User: Here is the target, a UPF0102 protein from Eubacteriales called BN685_00032: MINQRQELGKEGEDFATNYLQKLGYEIIDRNFECKQGEIDIIAKDKNEYVFIEVKTRQNFHYGMPCEAVDERKQKHIWNATRYYIYSHKLEDQYIRIDVIEIYKRKNRFYLHHIKQIK
And here is the starting design, a 93-residue minibinder: DPLVKILKNMSSEELKRLFKQVKELKKIAEDEEDADGLFMILIMIASALSSLSSSSSSSSSWVFADVDGDDEDVFEDGEEQAEEVFNEYLLPQ

In silico complex, binder last:
């Protein structure tokens, strides 16, 4: 049984994939998992490999900080990215890590694409 | 982009106050276009309050699209939508 939060997350990831494709990114892989962590989308933007975390948010956490869990997931994407680079021999390639935040209201998705997080 | 810059320069306390103000305006919004723009402003404020989504990043984009749209091409400029509503209802007059 898939709960509504899991289904919304899947919808958001599909929406993010479509967005990236419309920007001209080549989608290399989705939902990559390794012992060090997870990467939601791996893509190529021209000569740059882009490792993307997708955050699907329910609205109205009232500007409350809700990033404690997100901070740990951010460390996991860096670890998983290093593993992917090593295992796919991408050490000589240009690399970028992005975050995509997804919000849904009624029949509309809202997307915030943050390129090259610190 | 004036709205993103305005929000970037606001303190946490100012952002929280603006969030409450925008939320109240959204409750009484008369048409869907205004409600959508106010919602966009709300999520931009929430993003500015989050440490992972802070405007310290050098590059970001906001877009929206309808769920029932085709694959064809409809990602609209969310910053433009939000800015129009912000200038209409939230700038000091």
């Amino acid at each position: 049984m898939i709960n509504q939060r899991q289904e919304l997350g899947k919808e958001g990831e599909d929406f993010a994939t479509n967005y990236l494709q419309k920007l001209g990114y080549e989608i290399i892989d989705r939902n990559f998992e390794c012992k060090q962590g997870e990467i939601d989308i791996i893509a190529k933007d021209k000569n740059e490999y882009v490792f993307i975390e997708v955050k699907t948010r329910q609205n109205f956490h009232y500007g409350m900080p809700c990033e404690a869990v997100d901070e740990r997931k951010q460390k996991h994407i860096w670890n998983a990215t290093r593993y992917y680079i090593y295992s796919h021999k991408l050490e000589d390639q240009y690399i970028r890590i992005d975050v995509i935040e997804i919000y849904k209201r009624k029949n509309r998705f809202y997307l915030h694409h943050i390129k090259q997080i610190k | 982009d004036p709205l993103v810059k305005i929000l970037k320069n606001m303190s946490s306390e100012e952002l929280k106050r603006l969030f409450k103000q925008v939320k109240e305006l959204k409750k009484i919004a008369e048409d869907e276009e205004d409600a959508d723009g106010l919602f966009m402003i709300l999520i931009m404020i929430a993003s500015a309050l989050s440490s992972l989504s802070s405007s310290s990043s050098s590059s970001s984009s906001w877009v929206f699209a309808d769920v029932d749209g085709d694959d064809e091409d409809v990602f609209e400029d969310g910053e433009e939508q939000a800015e129009e509503v912000f200038n209409e209802y939230l700038l000091p007059q």
How does it sit?

Reply: Binder strand 1, from S59 to D66, pairs backbone to backbone with the target strand running from F109 to K115. Binder helix 3 lays F39, M40, L42 and I43 on an aromatic patch formed by target F60, Y103 and Y110, while its E32 and D36 form salt bridges with the basic stretch around target R105. Binder F75 rests against the target helix bearing F15 and Y19. All structures here are modeled, so every effect on binding is a prediction, not a measurement.

User: How does a mutant with S57Q, S60Q, W62I and V67D compare?

Reply: It ranks far worse than the starting design, which remains the reference. Binder D67 gains a salt bridge with target K104, but sits near the like charge of E11 and gives up valine's packing on R108. Binder I62 cannot make tryptophan's hydrogen bond to target H112. Either change could contribute.

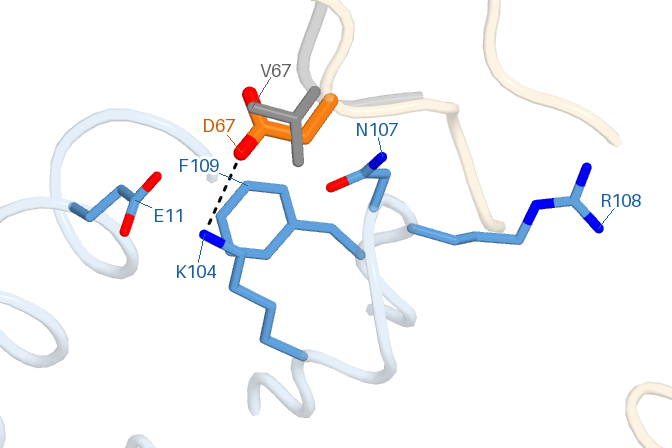
V67D is shown with target E11, K104 and R108, with the old side chain gray, the new one orange and target residues blue. Each close-up shows one of several predicted models, with close polar atoms joined by dashes; only those that persist from model to model count as bonds in the text.

User: What about M40W, L52R, S57W and A65W?

Reply: This mutant is far inferior by the score, and has no reliable pose. In the reference, binder M40 lies on target Y110, and A65 sits against target F15 within the strand pairing. Tryptophan may be too bulky for those places.

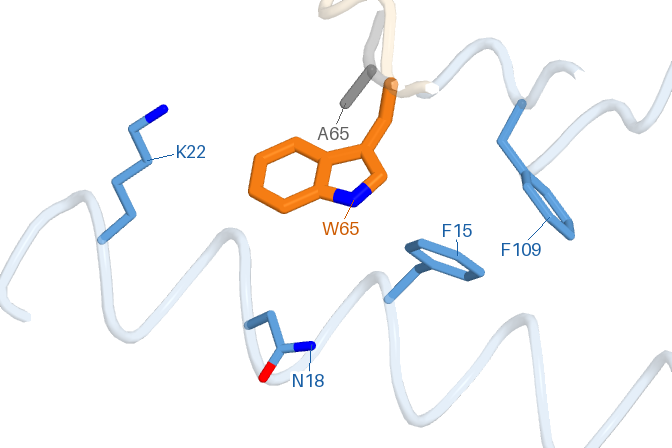
A65W is shown near target F15 and F109.

User: And M40Y, S61I, V63L and D71W?

Reply: The mutant ranks far worse and cannot be placed with confidence. Binder S61 and V63 normally pair with the backbone of target H113 and L111. Larger side chains might disturb that pairing or the contact at binder M40, but the effects cannot be separated.

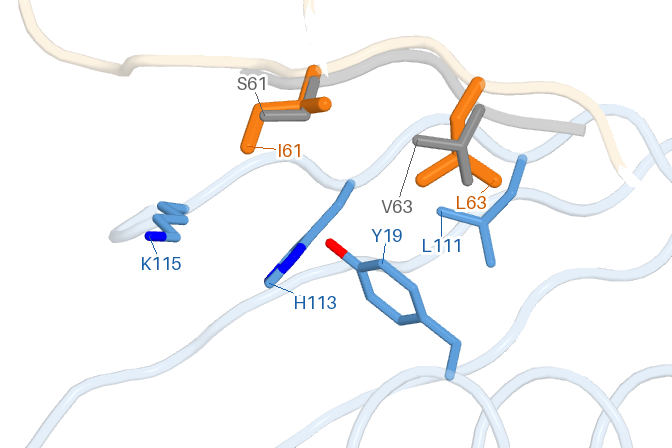
V63L and S61I appear with target Y19, L111 and H113.

User: What happens with E32R, A46N and V67A?

Reply: Together they rank better, and this mutant becomes the reference. Binder N46 packs against target F60 and hydrogen-bonds to Y103, where alanine had no lasting contact. Binder R32 trades salt bridges for a hydrogen bond to the backbone of target K106 and packing on R108, despite the like charge. Binder A67 keeps its backbone bond to target N107. The longer reach at position 46 plausibly helps, though no substitution is tested alone.

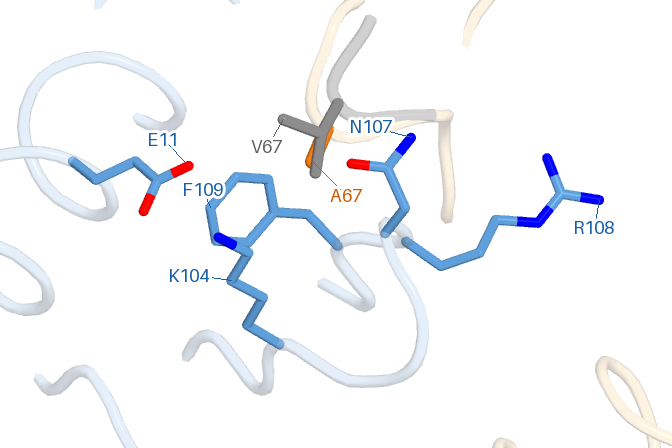
V67A is shown beside target N107, R108 and F109.

User: How do L52P, S53D and F64I fare?

Reply: They rank about level with the reference and are not kept. Binder positions 52 and 53 hardly engage the target before or after. Binder I64 still covers target Y110 but loses R108, which forms a new salt bridge with binder E76. An aromatic ring at 64 seems dispensable in this combination.

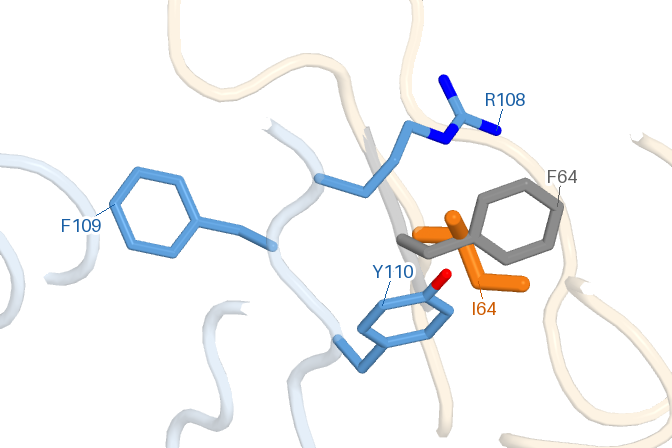
F64I appears with target R108 and Y110.

User: What do L42R, S53P and D66E do?

Reply: They rank far worse, leaving no dependable pose. Arginine puts a charge where binder L42 meets the ring of target F60, and proline may distort helix 3. Binder E66 at least retains the charge with which D66 pairs with target R108.

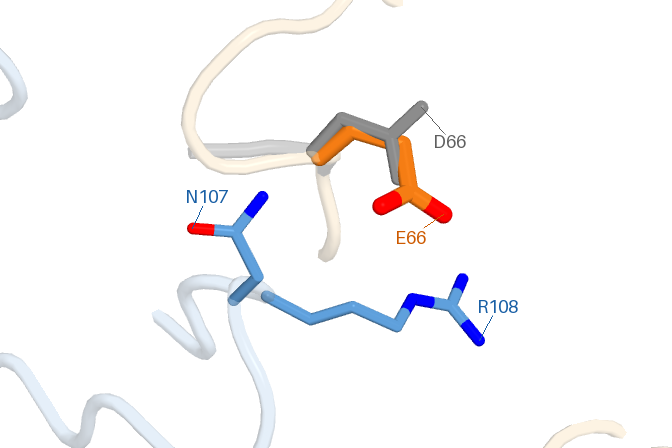
D66E is shown near target N107 and R108.

User: What about F19Y, S59E, W62F and L91A?

Reply: This mutant is superior by the score and takes over as the reference. Binder E59 keeps the backbone bond to target K115 and adds packing against it, a sensible place for a long acidic side chain. Binder F62 still lies on target H112, which binder I43 now also reaches. Binder Y19 keeps target F60 but loses Y62, and position 91 stays out of contact. The gain belongs to the set as a whole.

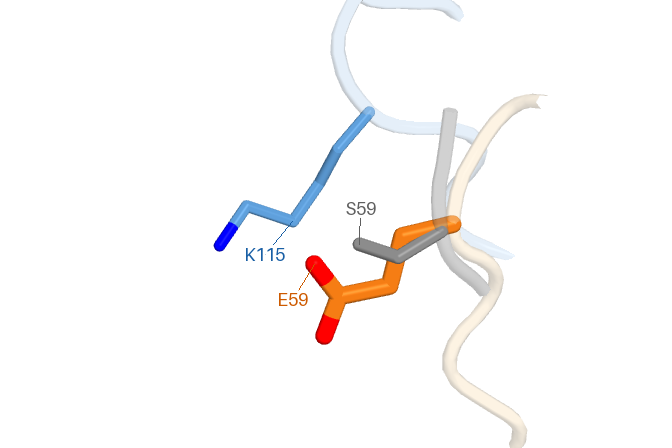
S59E is shown beside target K115.

User: And Y19W, L42V and D73E?

Reply: The result ranks far worse, and its placement is uncertain. Binder Y19 and L42 both rest on target F60 in the reference, so enlarging one and shortening the other may spoil their fit around that ring.

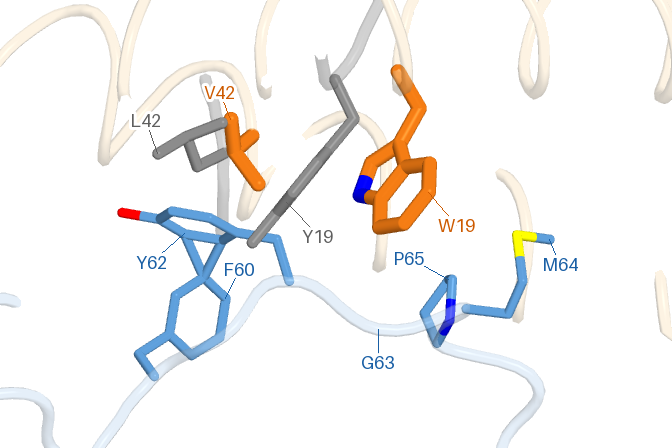
Y19W and L42V appear with target F60 and Y62.

User: How about S47D, D66M and D73E?

Reply: By the score they are far inferior, with no trustworthy pose. Methionine cannot replace the salt bridge from binder D66 to target R108. Binder S47 only grazes target H112, but aspartate there would bring a charge close to the hydrophobic core of the interface.

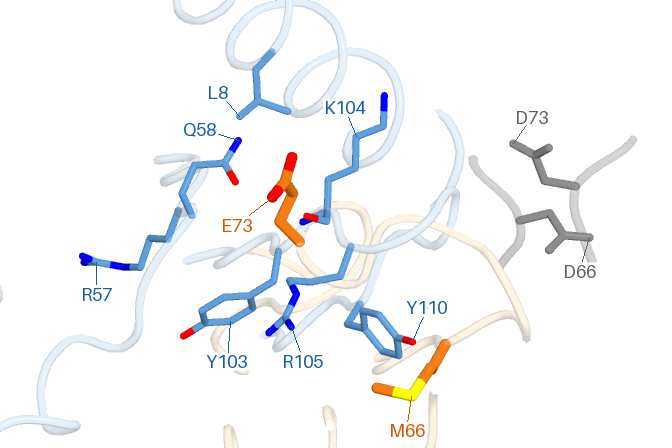
D66M and D73E are shown on the mutant laid onto the earlier design's pose, with target R57, K104 and R105.

User: What comes of S50Q, E59Y, S61N and F62H?

Reply: The mutant ranks far worse, and no clear pose emerges. Binder positions 59, 61 and 62 lie along the paired strand, meeting target K115, H113 and H112 in the reference. Changing them together may unsettle the pairing.

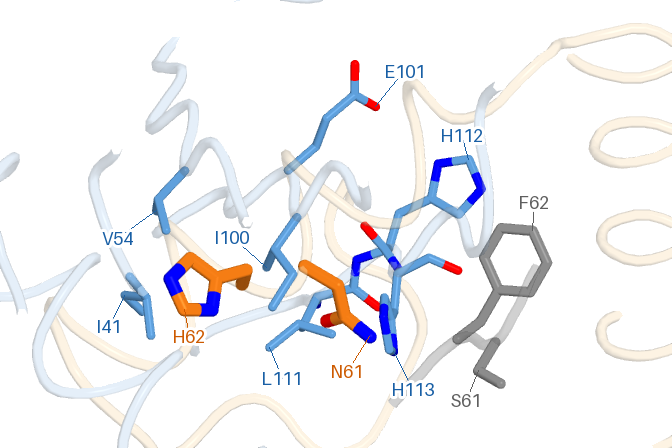
S61N and F62H are shown on the mutant laid onto the earlier design's pose, near target L111, H112 and H113.

User: And K26R, N46S and V63Y?

Reply: This one ranks worse. Binder S46 only brushes target F60, where asparagine packs against it. Binder Y63 keeps the backbone bond to target L111 but loses the packing there, and R26 still faces the like charge of target R105. Thinner packing is a plausible cause.

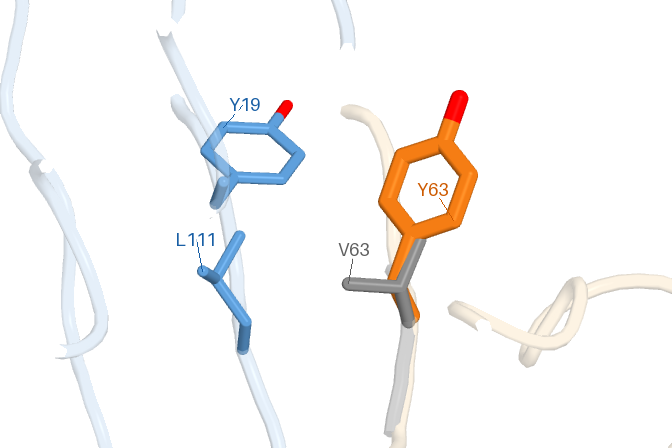
V63Y appears with target Y19 and L111.

User: What about I43K, S47A, S50T and F64W?

Reply: They are far inferior by the score. Binder I43 nestles among target F60, Y103, Y110 and H112, whereas K43 retains only Y103. A charged side chain probably suits this aromatic pocket poorly. Binder W64 keeps the same partners as phenylalanine, and positions 47 and 50 make only slight contact.

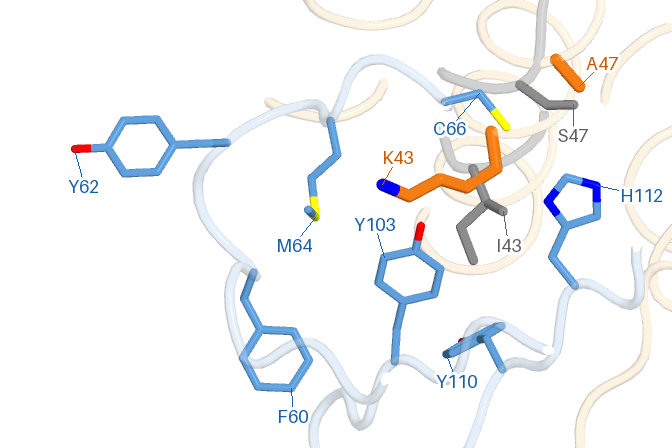
I43K and S47A are shown with target F60, Y103, Y110 and H112.

User: How do Y19W, F39D and L42K compare?

Reply: They rank far worse. Binder D39 hydrogen-bonds to target Y110 but gives up phenylalanine's packing on Y103 and R105. Binder K42 stays on target F60, while W19 leaves it for target G63 and P65. Bringing charges onto the aromatic patch likely costs more than the new contacts return.

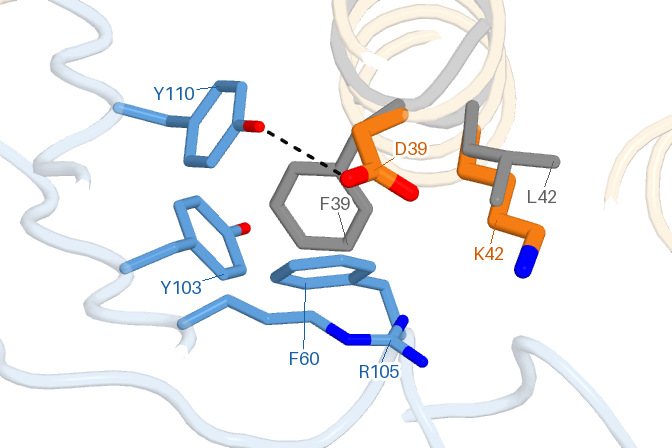
F39D and L42K appear with target F60, Y103 and Y110.

User: And V63A, D66E and E72D?

Reply: The score is essentially unchanged, so the reference stays. Binder A63 loses packing on target L111 but keeps the backbone bond, and E66 preserves the salt bridge to target R108. This suggests that neither lost L111 packing nor D66E alone explains the earlier setbacks. Binder position 72 remains marginal.

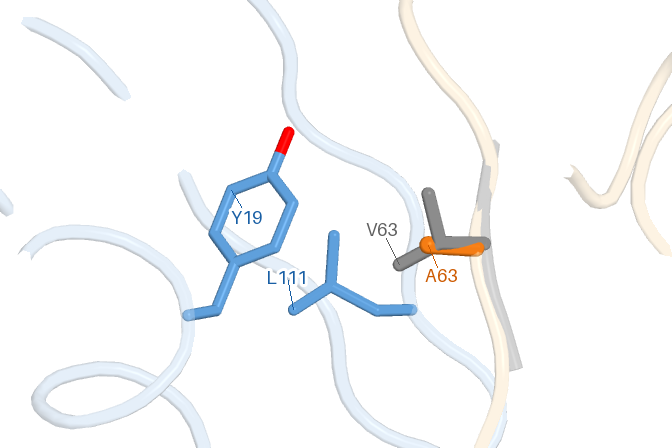
V63A is shown with target Y19 and L111.

User: What happens with S53A, E59R, F64V and A65M?

Reply: The mutant ranks far worse. Binder R59 keeps its backbone bond to target K115 but loses the packing, and puts a positive charge beside a lysine. Binder V64 and M65 keep their partners, although binder V63 loses target Y19, perhaps through crowding by methionine. The contacts only partly explain so large a drop.

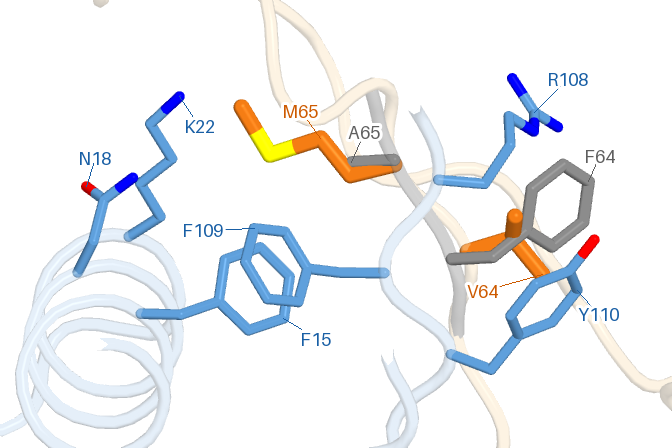
A65M and F64V appear with target F15, F109 and Y110.

User: What about S53F, S54K and F64Y?

Reply: It is far inferior by the score. Binder F53 and K54 gain contacts with target P65 and E67, and Y64 keeps target R108 and Y110. Elsewhere, new salt bridges form while binder I43 loses target H112 and binder R32 leaves target R108. Helix 3 may shift, but these contacts offer no clear explanation.

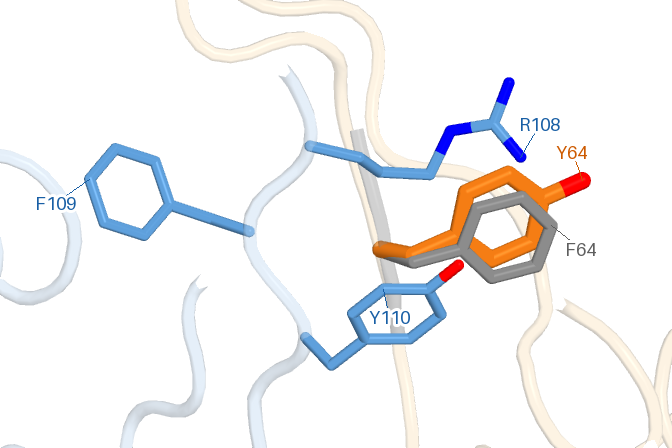
F64Y is shown with target R108 and Y110.

User: And K26R, I43V, E59K and D73Q?

Reply: These rank far worse, without a settled pose. Valine at binder 43 may underfill the aromatic pocket, and lysine at binder 59 reverses the charge next to target K115.

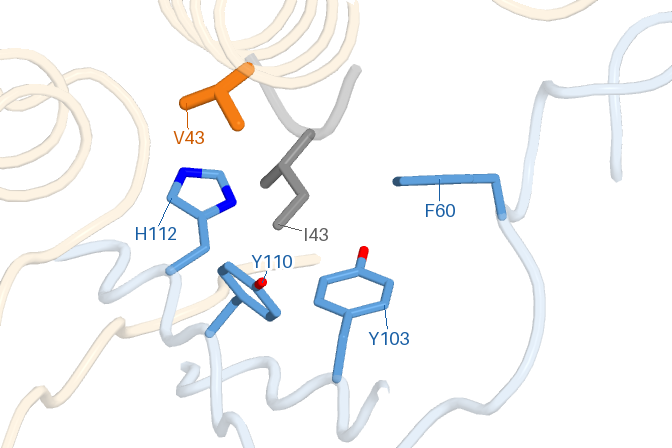
I43V is shown on the mutant laid onto the earlier design's pose, with target F60, Y103, Y110 and H112.

User: How do F39N, F64L and A67T fare?

Reply: They too rank far worse, and the pose is unreliable. Binder F39 spans target F60, Y103, R105 and Y110 in the reference, which a small polar asparagine is unlikely to match. Effects from positions 64 and 67 cannot be excluded.

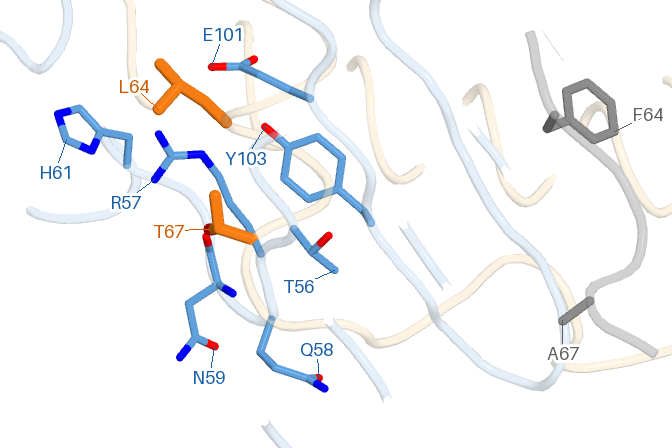
A67T and F64L are shown on the mutant laid onto the earlier design's pose, with target R57, H61 and Y103.

User: What about S47G, E59D and A65R?

Reply: By the score this mutant is far inferior, with no convincing pose. Arginine brings bulk and charge to where binder A65 meets target F15. Glycine may also loosen helix 3, and the shorter D59 may cover less of target K115.

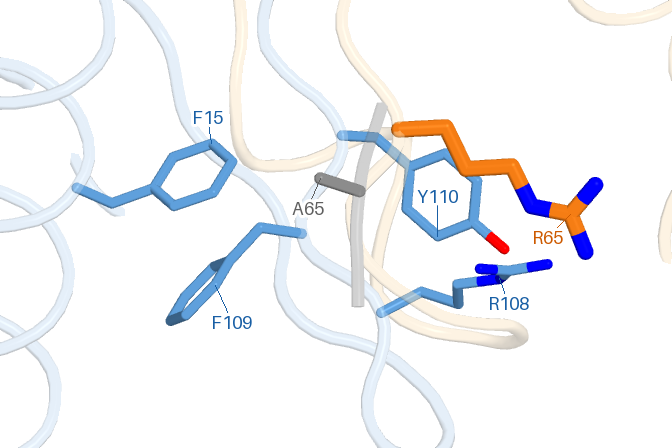
A65R is shown on the mutant laid onto the earlier design's pose, near target F15 and F109.

User: Which design is best overall, and what does this target want?

Reply: The best carries F19Y, E32R, A46N, S59E, W62F, V67A and L91A. It ranks far better than the start, and its interface is predicted with confidence.
Its sequence is: DPLVKILKNMSSEELKRLYKQVKELKKIAEDREDADGLFMILIMINSALSSLSSSSSSESSFVFADADGDDEDVFEDGEEQAEEVFNEYLAPQ

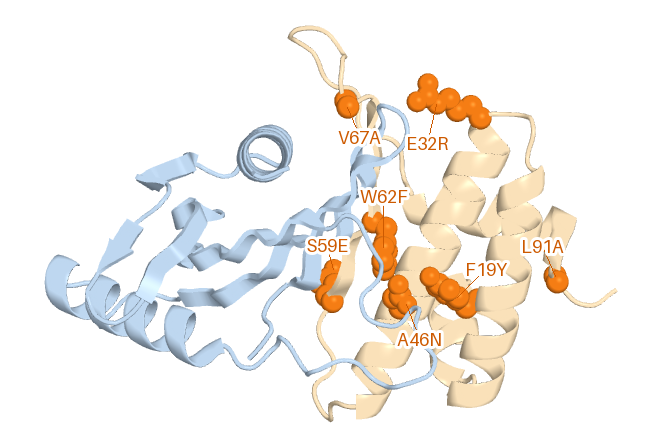
The whole final complex shows the target in pale blue and the binder in pale orange, with side chains that differ from the start as orange spheres.

Because the substitutions come in groups, preferences at single positions are inferences. The predictions favor hydrophobic side chains at binder F39, M40, L42 and I43 over target F60, Y103 and Y110, with N46 reaching the edge of that patch. They also favor an intact strand pairing, with glutamate at binder 59 beside target K115, phenylalanine at 62 on target H112, small alanines at 65 and 67, and either acid at 66 for target R108. Binder 63 tolerates alanine and 64 tolerates isoleucine, while binder F75, never varied, covers the target helix.

The predictions argue against charged or polar replacements at binder 39, 42 and 43, bulky residues at 40 and 65, tryptophan at 19 and a positive charge at 59. New contacts or salt bridges at the margins do not by themselves improve predicted binding.